# Fitting a helical minibinder to a ubiquitin-like protein

Let us start with the surface to be covered. It belonged to a ubiquitin-like protein from Neoptera, and consisted of a largely hydrophobic patch of beta strands, bordered by loops carrying arginines, glutamates and a phenylalanine.

The target sequence: MVCRPIPSDKINLRLILVSGKTEEFLFSATESAGEIAQHVFDNWPEDWAEEAVAKAEILRLIYQGRFLHSNVTLGALGLPFGRTTVMHLVPRENLPEPNSQDQRQKSKGGSSSCCSTSCSIL

The starting binder, 63 residues long: SYSARARNYLNFFRRFAEQVGPENLGDLRELYEIILERLRREGEEEAMRRLREMYEEALRRFQ

Predicted complex (target, then binder):
Amino acid sequence: MVCRPIPSDKINLRLILVSGKTEEFLFSATESAGEIAQHVFDNWPEDWAEEAVAKAEILRLIYQGRFLHSNVTLGALGLPFGRTTVMHLVPRENLPEPNSQDQRQKSKGGSSSCCSTSCSIL
Amino acid sequence: SYSARARNYLNFFRRFAEQVGPENLGDLRELYEIILERLRREGEEEAMRRLREMYEEALRRFQ
Repeated sequence: MVCRPIPSDKINLRLILVSGKTEEFLFSATESAGEIAQHVFDNWPEDWAEEAVAKAEILRLIYQGRFLHSNVTLGALGLPFGRTTVMHLVPRENLPEPNSQDQRQKSKGGSSSCCSTSCSIL
Repeated sequence: SYSARARNYLNFFRRFAEQVGPENLGDLRELYEIILERLRREGEEEAMRRLREMYEEALRRFQ
């Protein structure tokens, strides 16, 4: 197989799963980690069938020892065009538990209503 | 001993732990939980114990 040319305005990502399976995808510098995860989800390789996930939000990109925030673009990472960059892709099977208490918040508000009198002038 | 899949999971975690910085310890915990759940579903109890040891060792490096 001859070297597949990578367009000079694209970034080739080689994604590695925790299982060790790999696949390569081309992206532009304007695509964010979240958009990349969505693209990979929508174009899930057949060889990755055992790793399939229920939705794209489960997929997380890892680069240089950290998870990438979904809004980080490849351009913001300064990745080289026309070359391959390795990242890891992991599914987050457990969603973060939102600990914003949604129960009776009025009981908490009632306990500190005393400061309302000083705030009402402004 | 571990299966080849379990060994791959442990190697992946080890490499991440070697690269993680103190500002990203939350990410270390997150990856630990992801891999632990996979090992649990596959019945890899020995690998689960090893993963816990690796995680605790990584945390101690930042105390």

The binder met this surface with two helices. From the first, F12 reached into the target's patch of L17, V18, I62, H88 and V90, with binder residues N8, Y9 and F16 around it. The second lay across the target's F67 and formed salt bridges with its R60, R92 and E93.

Every structure and outcome here came from computer prediction and a rating of the modelled interface, with nothing measured. Each round made one swap in the current lead, meaning the best design up to that point.

## 1. E37->R

We began on the binder's second helix, where E37 had no consistent contact with the target. Swapping it for arginine was predicted to be beneficial, and this design became the current lead. The arginine only grazed the target's E93 and N94, so the gain may have been electrostatic: a negative charge near a target glutamate had become a positive one.

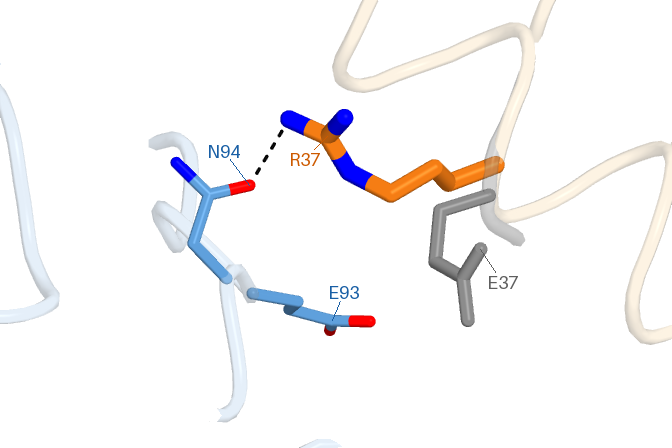
E37->R near target E93 and N94, with the old side chain in gray, the new one in orange and target residues in blue. Only one of the repeated predictions is pictured each time, with dashes for its possible hydrogen bonds; the text follows the consensus of the predictions, so the two can differ.

## 2. N8->Y

On the first helix, binder N8 rested against target S19 and hydrogen-bonded to its backbone. With tyrosine there, predicted binding was far weaker. The ring touched target V18, S19 and G20, and binder E23 gained a salt bridge to target R66. But the hydrogen bond disappeared, and binder F12 lost target L17. The added contacts apparently could not replace that backbone bond.

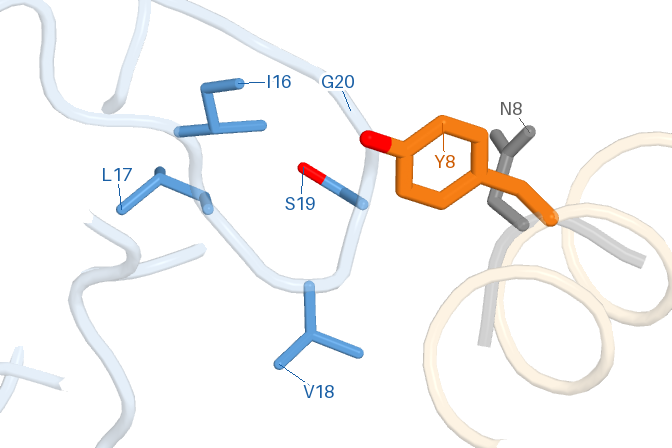
N8->Y beside the target stretch from I16 to G20.

## 3. N24->Y

Next came N24, in the loop between those binder helices, where it leaned on target R66. The tyrosine variant underperformed badly in silico. It kept the contact and even added a hydrogen bond to the same arginine, so the contacts did not explain the result.

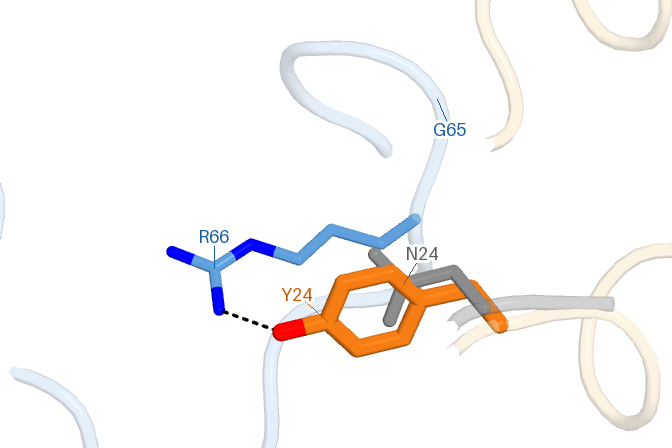
N24->Y with target G65 and R66.

## 4. R5->K

In the current lead, R5 on the binder's first helix formed a salt bridge with target E50. Lysine in its place gave lower predicted affinity. It held no steady contact with the target, which suggested that the charge needed arginine's longer reach or broader tip to find its partner.

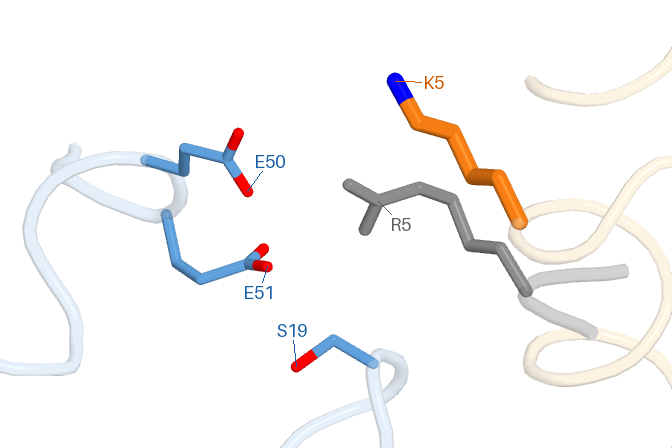
R5->K with target S19, E50 and E51.

## 5. N8->R

We returned to binder N8, the hydrogen-bond partner of the target's S19 backbone, this time with arginine. The swap was predicted to be strongly deleterious. The binder could not be placed reliably, so there were no new contacts to interpret. Plausibly, arginine was too long to reproduce asparagine's close-range bond.

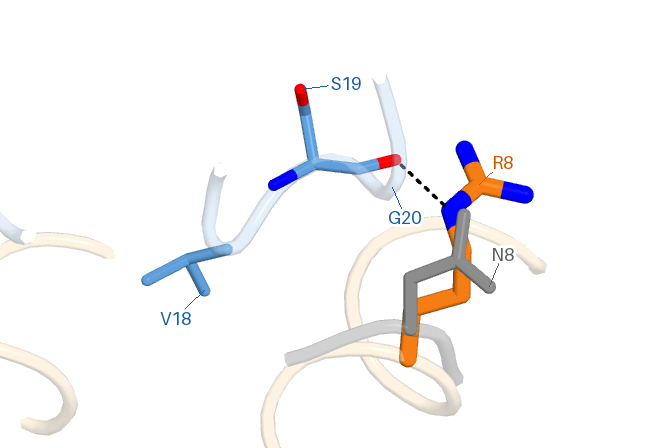
N8->R with target V18, S19 and G20.

## 6. Y9->L

One position along, binder Y9 lay against target V18. The leucine version was far inferior by the score. Leucine still touched that valine, so no lost contact accounted for the drop. Perhaps the broad aromatic ring covered it better, or helped support the binder's own structure.

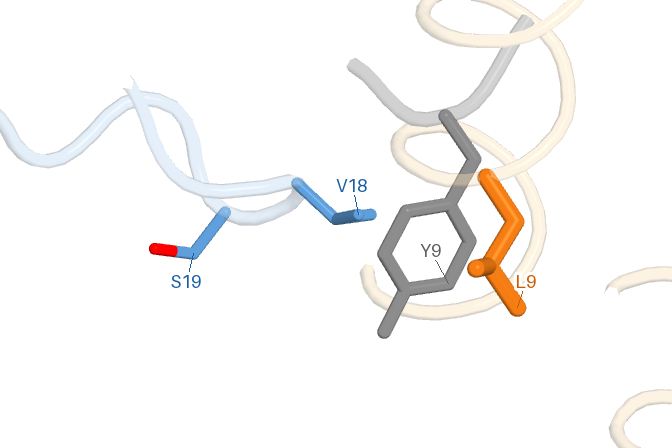
Y9->L next to target V18 and S19.

## 7. R15->S

R15, also on the binder's first helix, had no regular partner on the target. With serine, predicted binding was stronger, and the swap joined E37->R in the current lead. Serine just brushed target H88, while binder L31 gained contact with target I62. Removing a long, charged side chain may have let the helices settle more closely onto the strands.

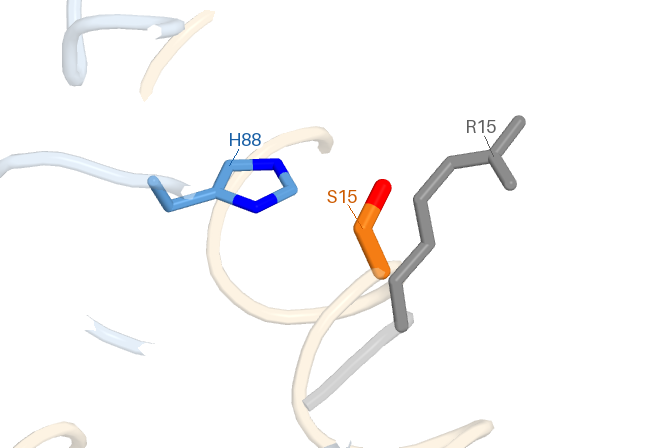
R15->S beside target H88.

## 8. R38->N

On the second helix, binder R38 touched target V18 and E93 and formed a salt bridge with the latter. Predicted affinity was much lower with asparagine. The shorter, neutral side chain kept no lasting contact, the binder shifted, and its L31 lost target I62. The arginine probably helped hold this helix in position.

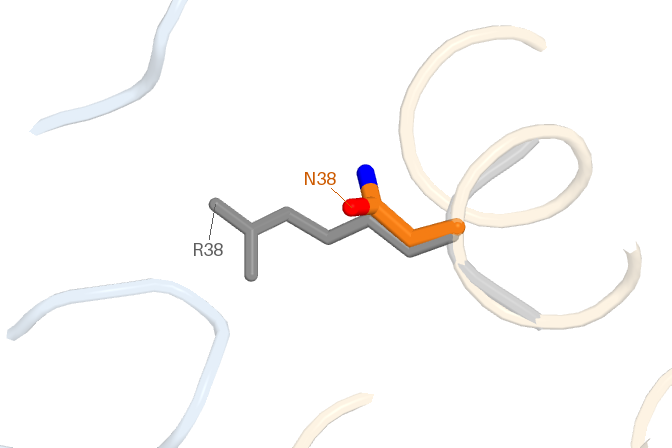
R38->N, with the old binder laid onto the new pose and no target residue close enough to draw.

## 9. F12->Y

Now consider binder F12, nestled among target L17, V18, I62, H88 and V90. Tyrosine added a single hydroxyl group to it. Predicted binding became far weaker, and the model offered no trustworthy arrangement of the complex. A likely reading was that this snug, mostly nonpolar site had neither room nor a partner for the hydroxyl.

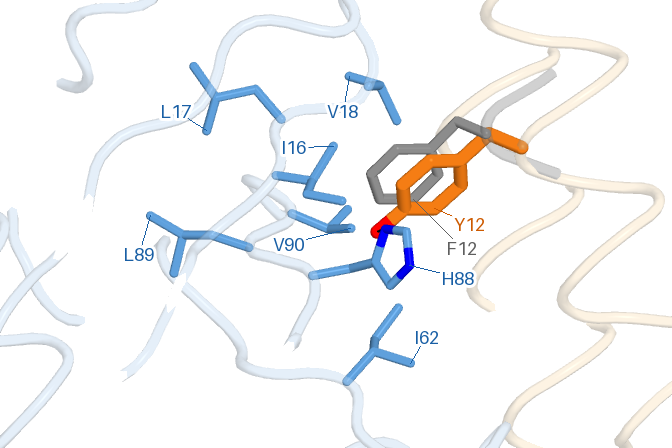
F12->Y among target residues including L17, V18, I62, H88 and V90.

## 10. N24->Q

Back in the binder's loop, N24, which touched target R66, was lengthened by one carbon to glutamine. This design was markedly inferior by the score. Glutamine kept that contact, and both it and binder Q19 hydrogen-bonded to the backbone of target G65. Meanwhile, binder Q19 and L31 lost target Q64 and I62, respectively. As with tyrosine, extra hydrogen bonding brought no benefit, so asparagine may have mattered for the shape of the loop.

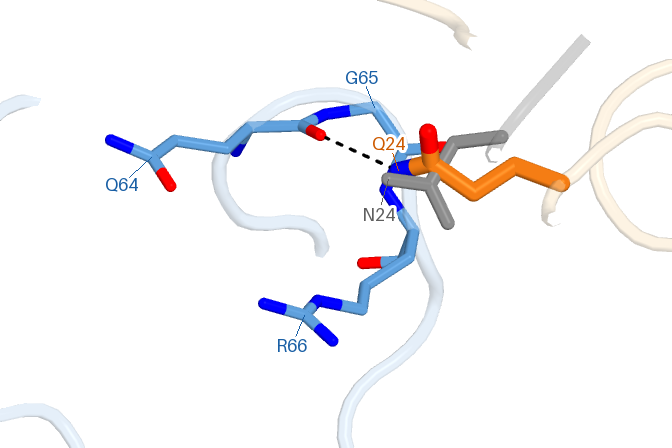
N24->Q with target Q64, G65 and R66.

## 11. N8->M

This round put flexible, nonpolar methionine in place of binder N8, which bonded to the backbone of target S19. Predicted affinity was much lower. Methionine touched the serine without the hydrogen bond, and binder L31 lost target I62. Together with tyrosine and arginine, it pointed to a need for a short side chain able to make that bond.

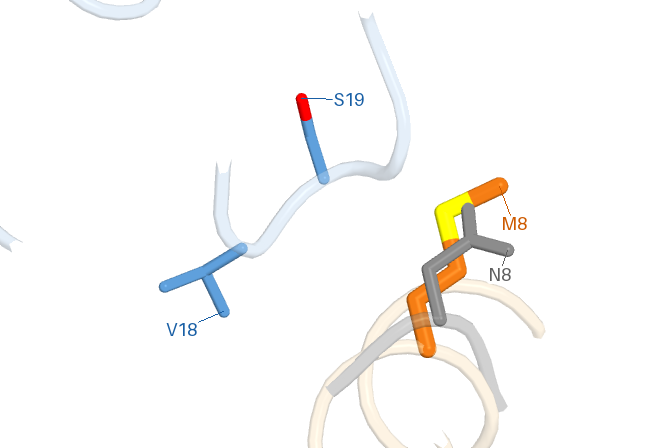
N8->M next to target V18 and S19.

## 12. I34->W

I34, on the binder's second helix, sat against target R92 in the current lead. Tryptophan there was predicted to be highly deleterious. Yet it reached target V18, V90, P91 and R92, and hydrogen-bonded to the proline's backbone. Binder L31 lost target I62, so the large ring may have made its own contacts at the expense of the fit nearby.

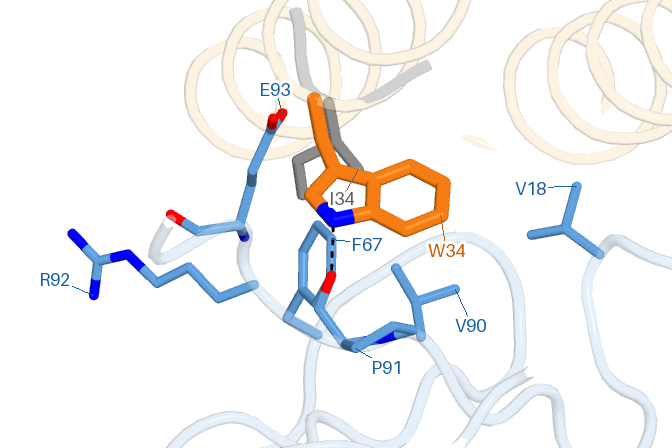
I34->W with target V18, F67 and V90 through E93.

## 13. F12->N

Here binder F12, in its hydrophobic seat between target V18, I62 and V90, became a small, polar asparagine. The variant underperformed the current lead by a wide margin in silico. Its placement on the target was uncertain, but an amide would presumably have left the site underfilled and been costly to bury away from water.

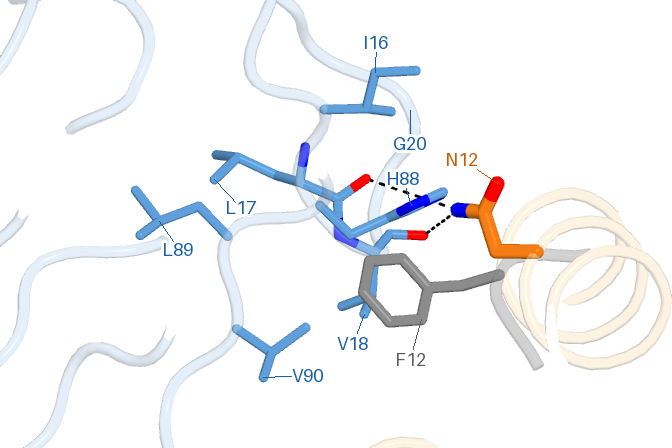
N12's position in the binder, showing F12->N with target L17, V18, H88 and V90 among its neighbours.

## 14. F12->V

Valine offered a small, nonpolar alternative to binder F12, whose ring spanned target L17, V18, I62, H88 and V90. Predicted binding was much weaker. Valine reached only target V18 and H88, and binder R38 lost its salt bridge to target E93. Taken together, the swaps here suggested that the site needed both phenylalanine's size and its nonpolar character.

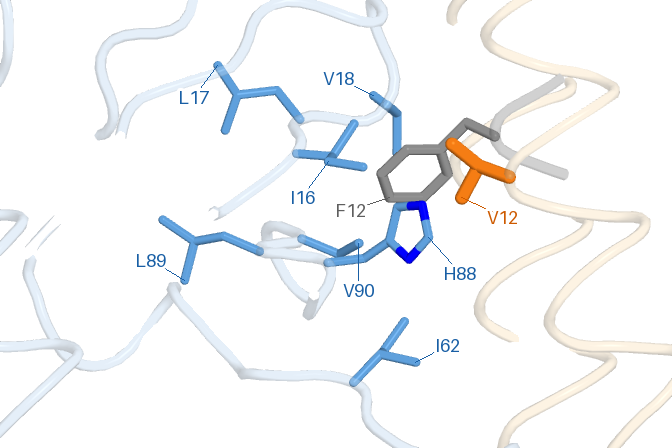
F12->V facing target I16 through V18, I62, and H88 through V90.

## 15. F16->H

One helical turn further on, binder F16 covered target I62, G65 and R66. Histidine left predicted affinity far lower. Of those contacts, only the glycine remained. The smaller, more polar ring was probably a poor match for the isoleucine and the nonpolar stem of the arginine.

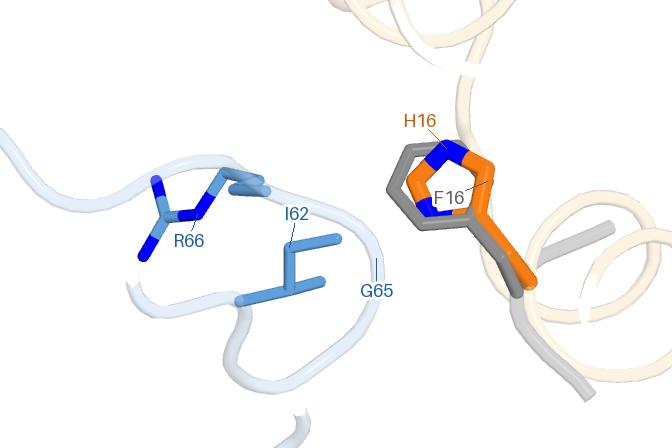
F16->H with target I62, G65 and R66.

## 16. D27->L

Early in the second helix, binder D27 lay against target F67 and hydrogen-bonded to its backbone. The swap to leucine was predicted to be severely deleterious, and no dependable binding geometry emerged. Leucine's side chain could not form hydrogen bonds, so the loss of that backbone anchor was a plausible cause.

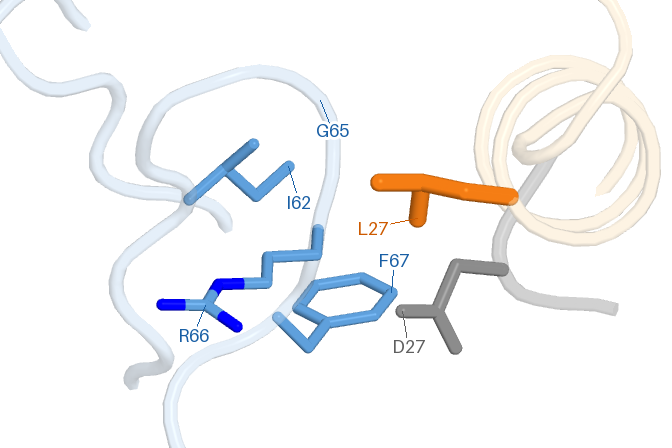
D27->L with target I62, G65, R66 and F67.

## 17. L31->N

On the same helix, binder L31 contacted target I62 and F67. Asparagine, similar in size but polar, was far inferior by the score. It only skimmed target I62, F67 and V90, the binder moved, and its F16 lost target R66. This part of the surface seemed to require a hydrophobic partner.

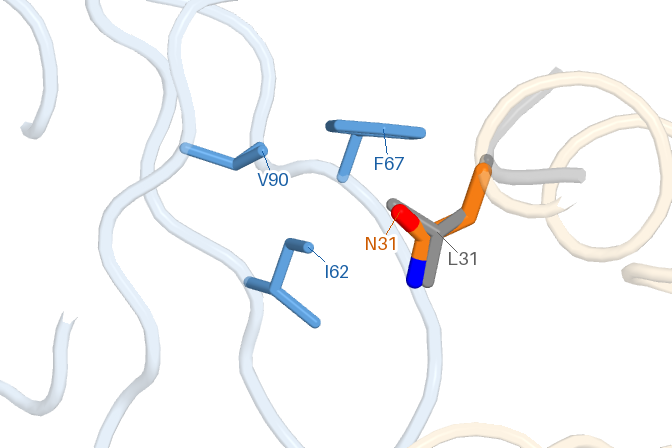
L31->N with target I62, F67 and V90.

## 18. F16->M

We came back to binder F16, over target I62, G65 and R66, now with methionine. Predicted affinity was higher, and the swap was carried into the current lead. Methionine kept those contacts, while binder F12 gained target L89, binder S15 settled against target H88, and binder L31 gained target V90. Nonpolar unlike histidine, and more flexible than phenylalanine, it may have let its neighbours fit more closely.

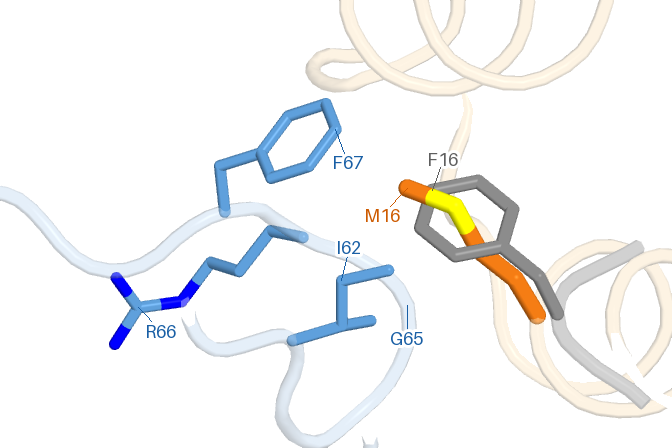
F16->M with target I62, G65, R66 and F67.

## 19. Y9->W

Binder Y9, resting on target V18, was enlarged to tryptophan. The design greatly underperformed in silico. Tryptophan touched target V18, V90 and P91, and the binder shifted, picking up some contacts elsewhere. However, binder N8 lost its hydrogen bond to target S19, and binder F12 and S15 lost target L89 and H88, respectively. Leucine may have been too small for this position, and tryptophan too large.

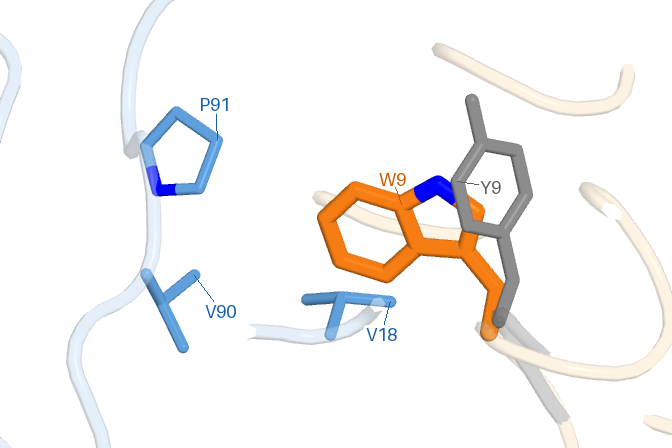
Y9->W with target V18, V90 and P91, the old binder laid onto the new pose.

## The final design and what the target wanted

The best design overall came from round 18 and carried E37->R/R15->S/F16->M. Its predicted binding was far stronger than that of the starting binder, and its interface was modelled with confidence.

The final sequence: SYSARARNYLNFFRSMAEQVGPENLGDLRELYEIILRRLRREGEEEAMRRLREMYEEALRRFQ

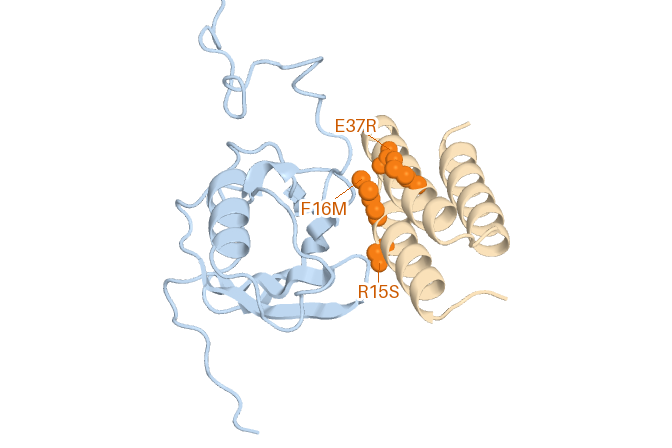
The whole final complex, with the target in pale blue, the binder in pale orange and the side chains that differ from the start as orange spheres.

So what did the predictions favor? At the center, they favored nonpolar side chains of well-matched size: phenylalanine at binder position 12 for the patch around target V18, I62 and V90, flexible methionine at 16 and leucine at 31 against target I62, and tyrosine at 9 against target V18. Beside target H88, a small serine at binder position 15 was preferred to arginine.

Around that center, they favored short polar side chains bonded to the target's backbone, binder N8 to target S19 and binder D27 to target F67, with asparagine retained at 24 in the binder's loop. At the rim, they favored arginines at binder positions 5, 37 and 38, near the target's glutamates. Binder E30 and R41 also formed salt bridges, though no swap tested them.

The things to avoid, by these predictions, were polar groups in the hydrophobic center, shorter replacements for salt-bridging arginines, and extra bulk at binder positions 8, 9, 24 and 34. Several larger side chains added contacts while lowering predicted affinity, so a new contact had to be judged by how well the rest of the interface held together around it.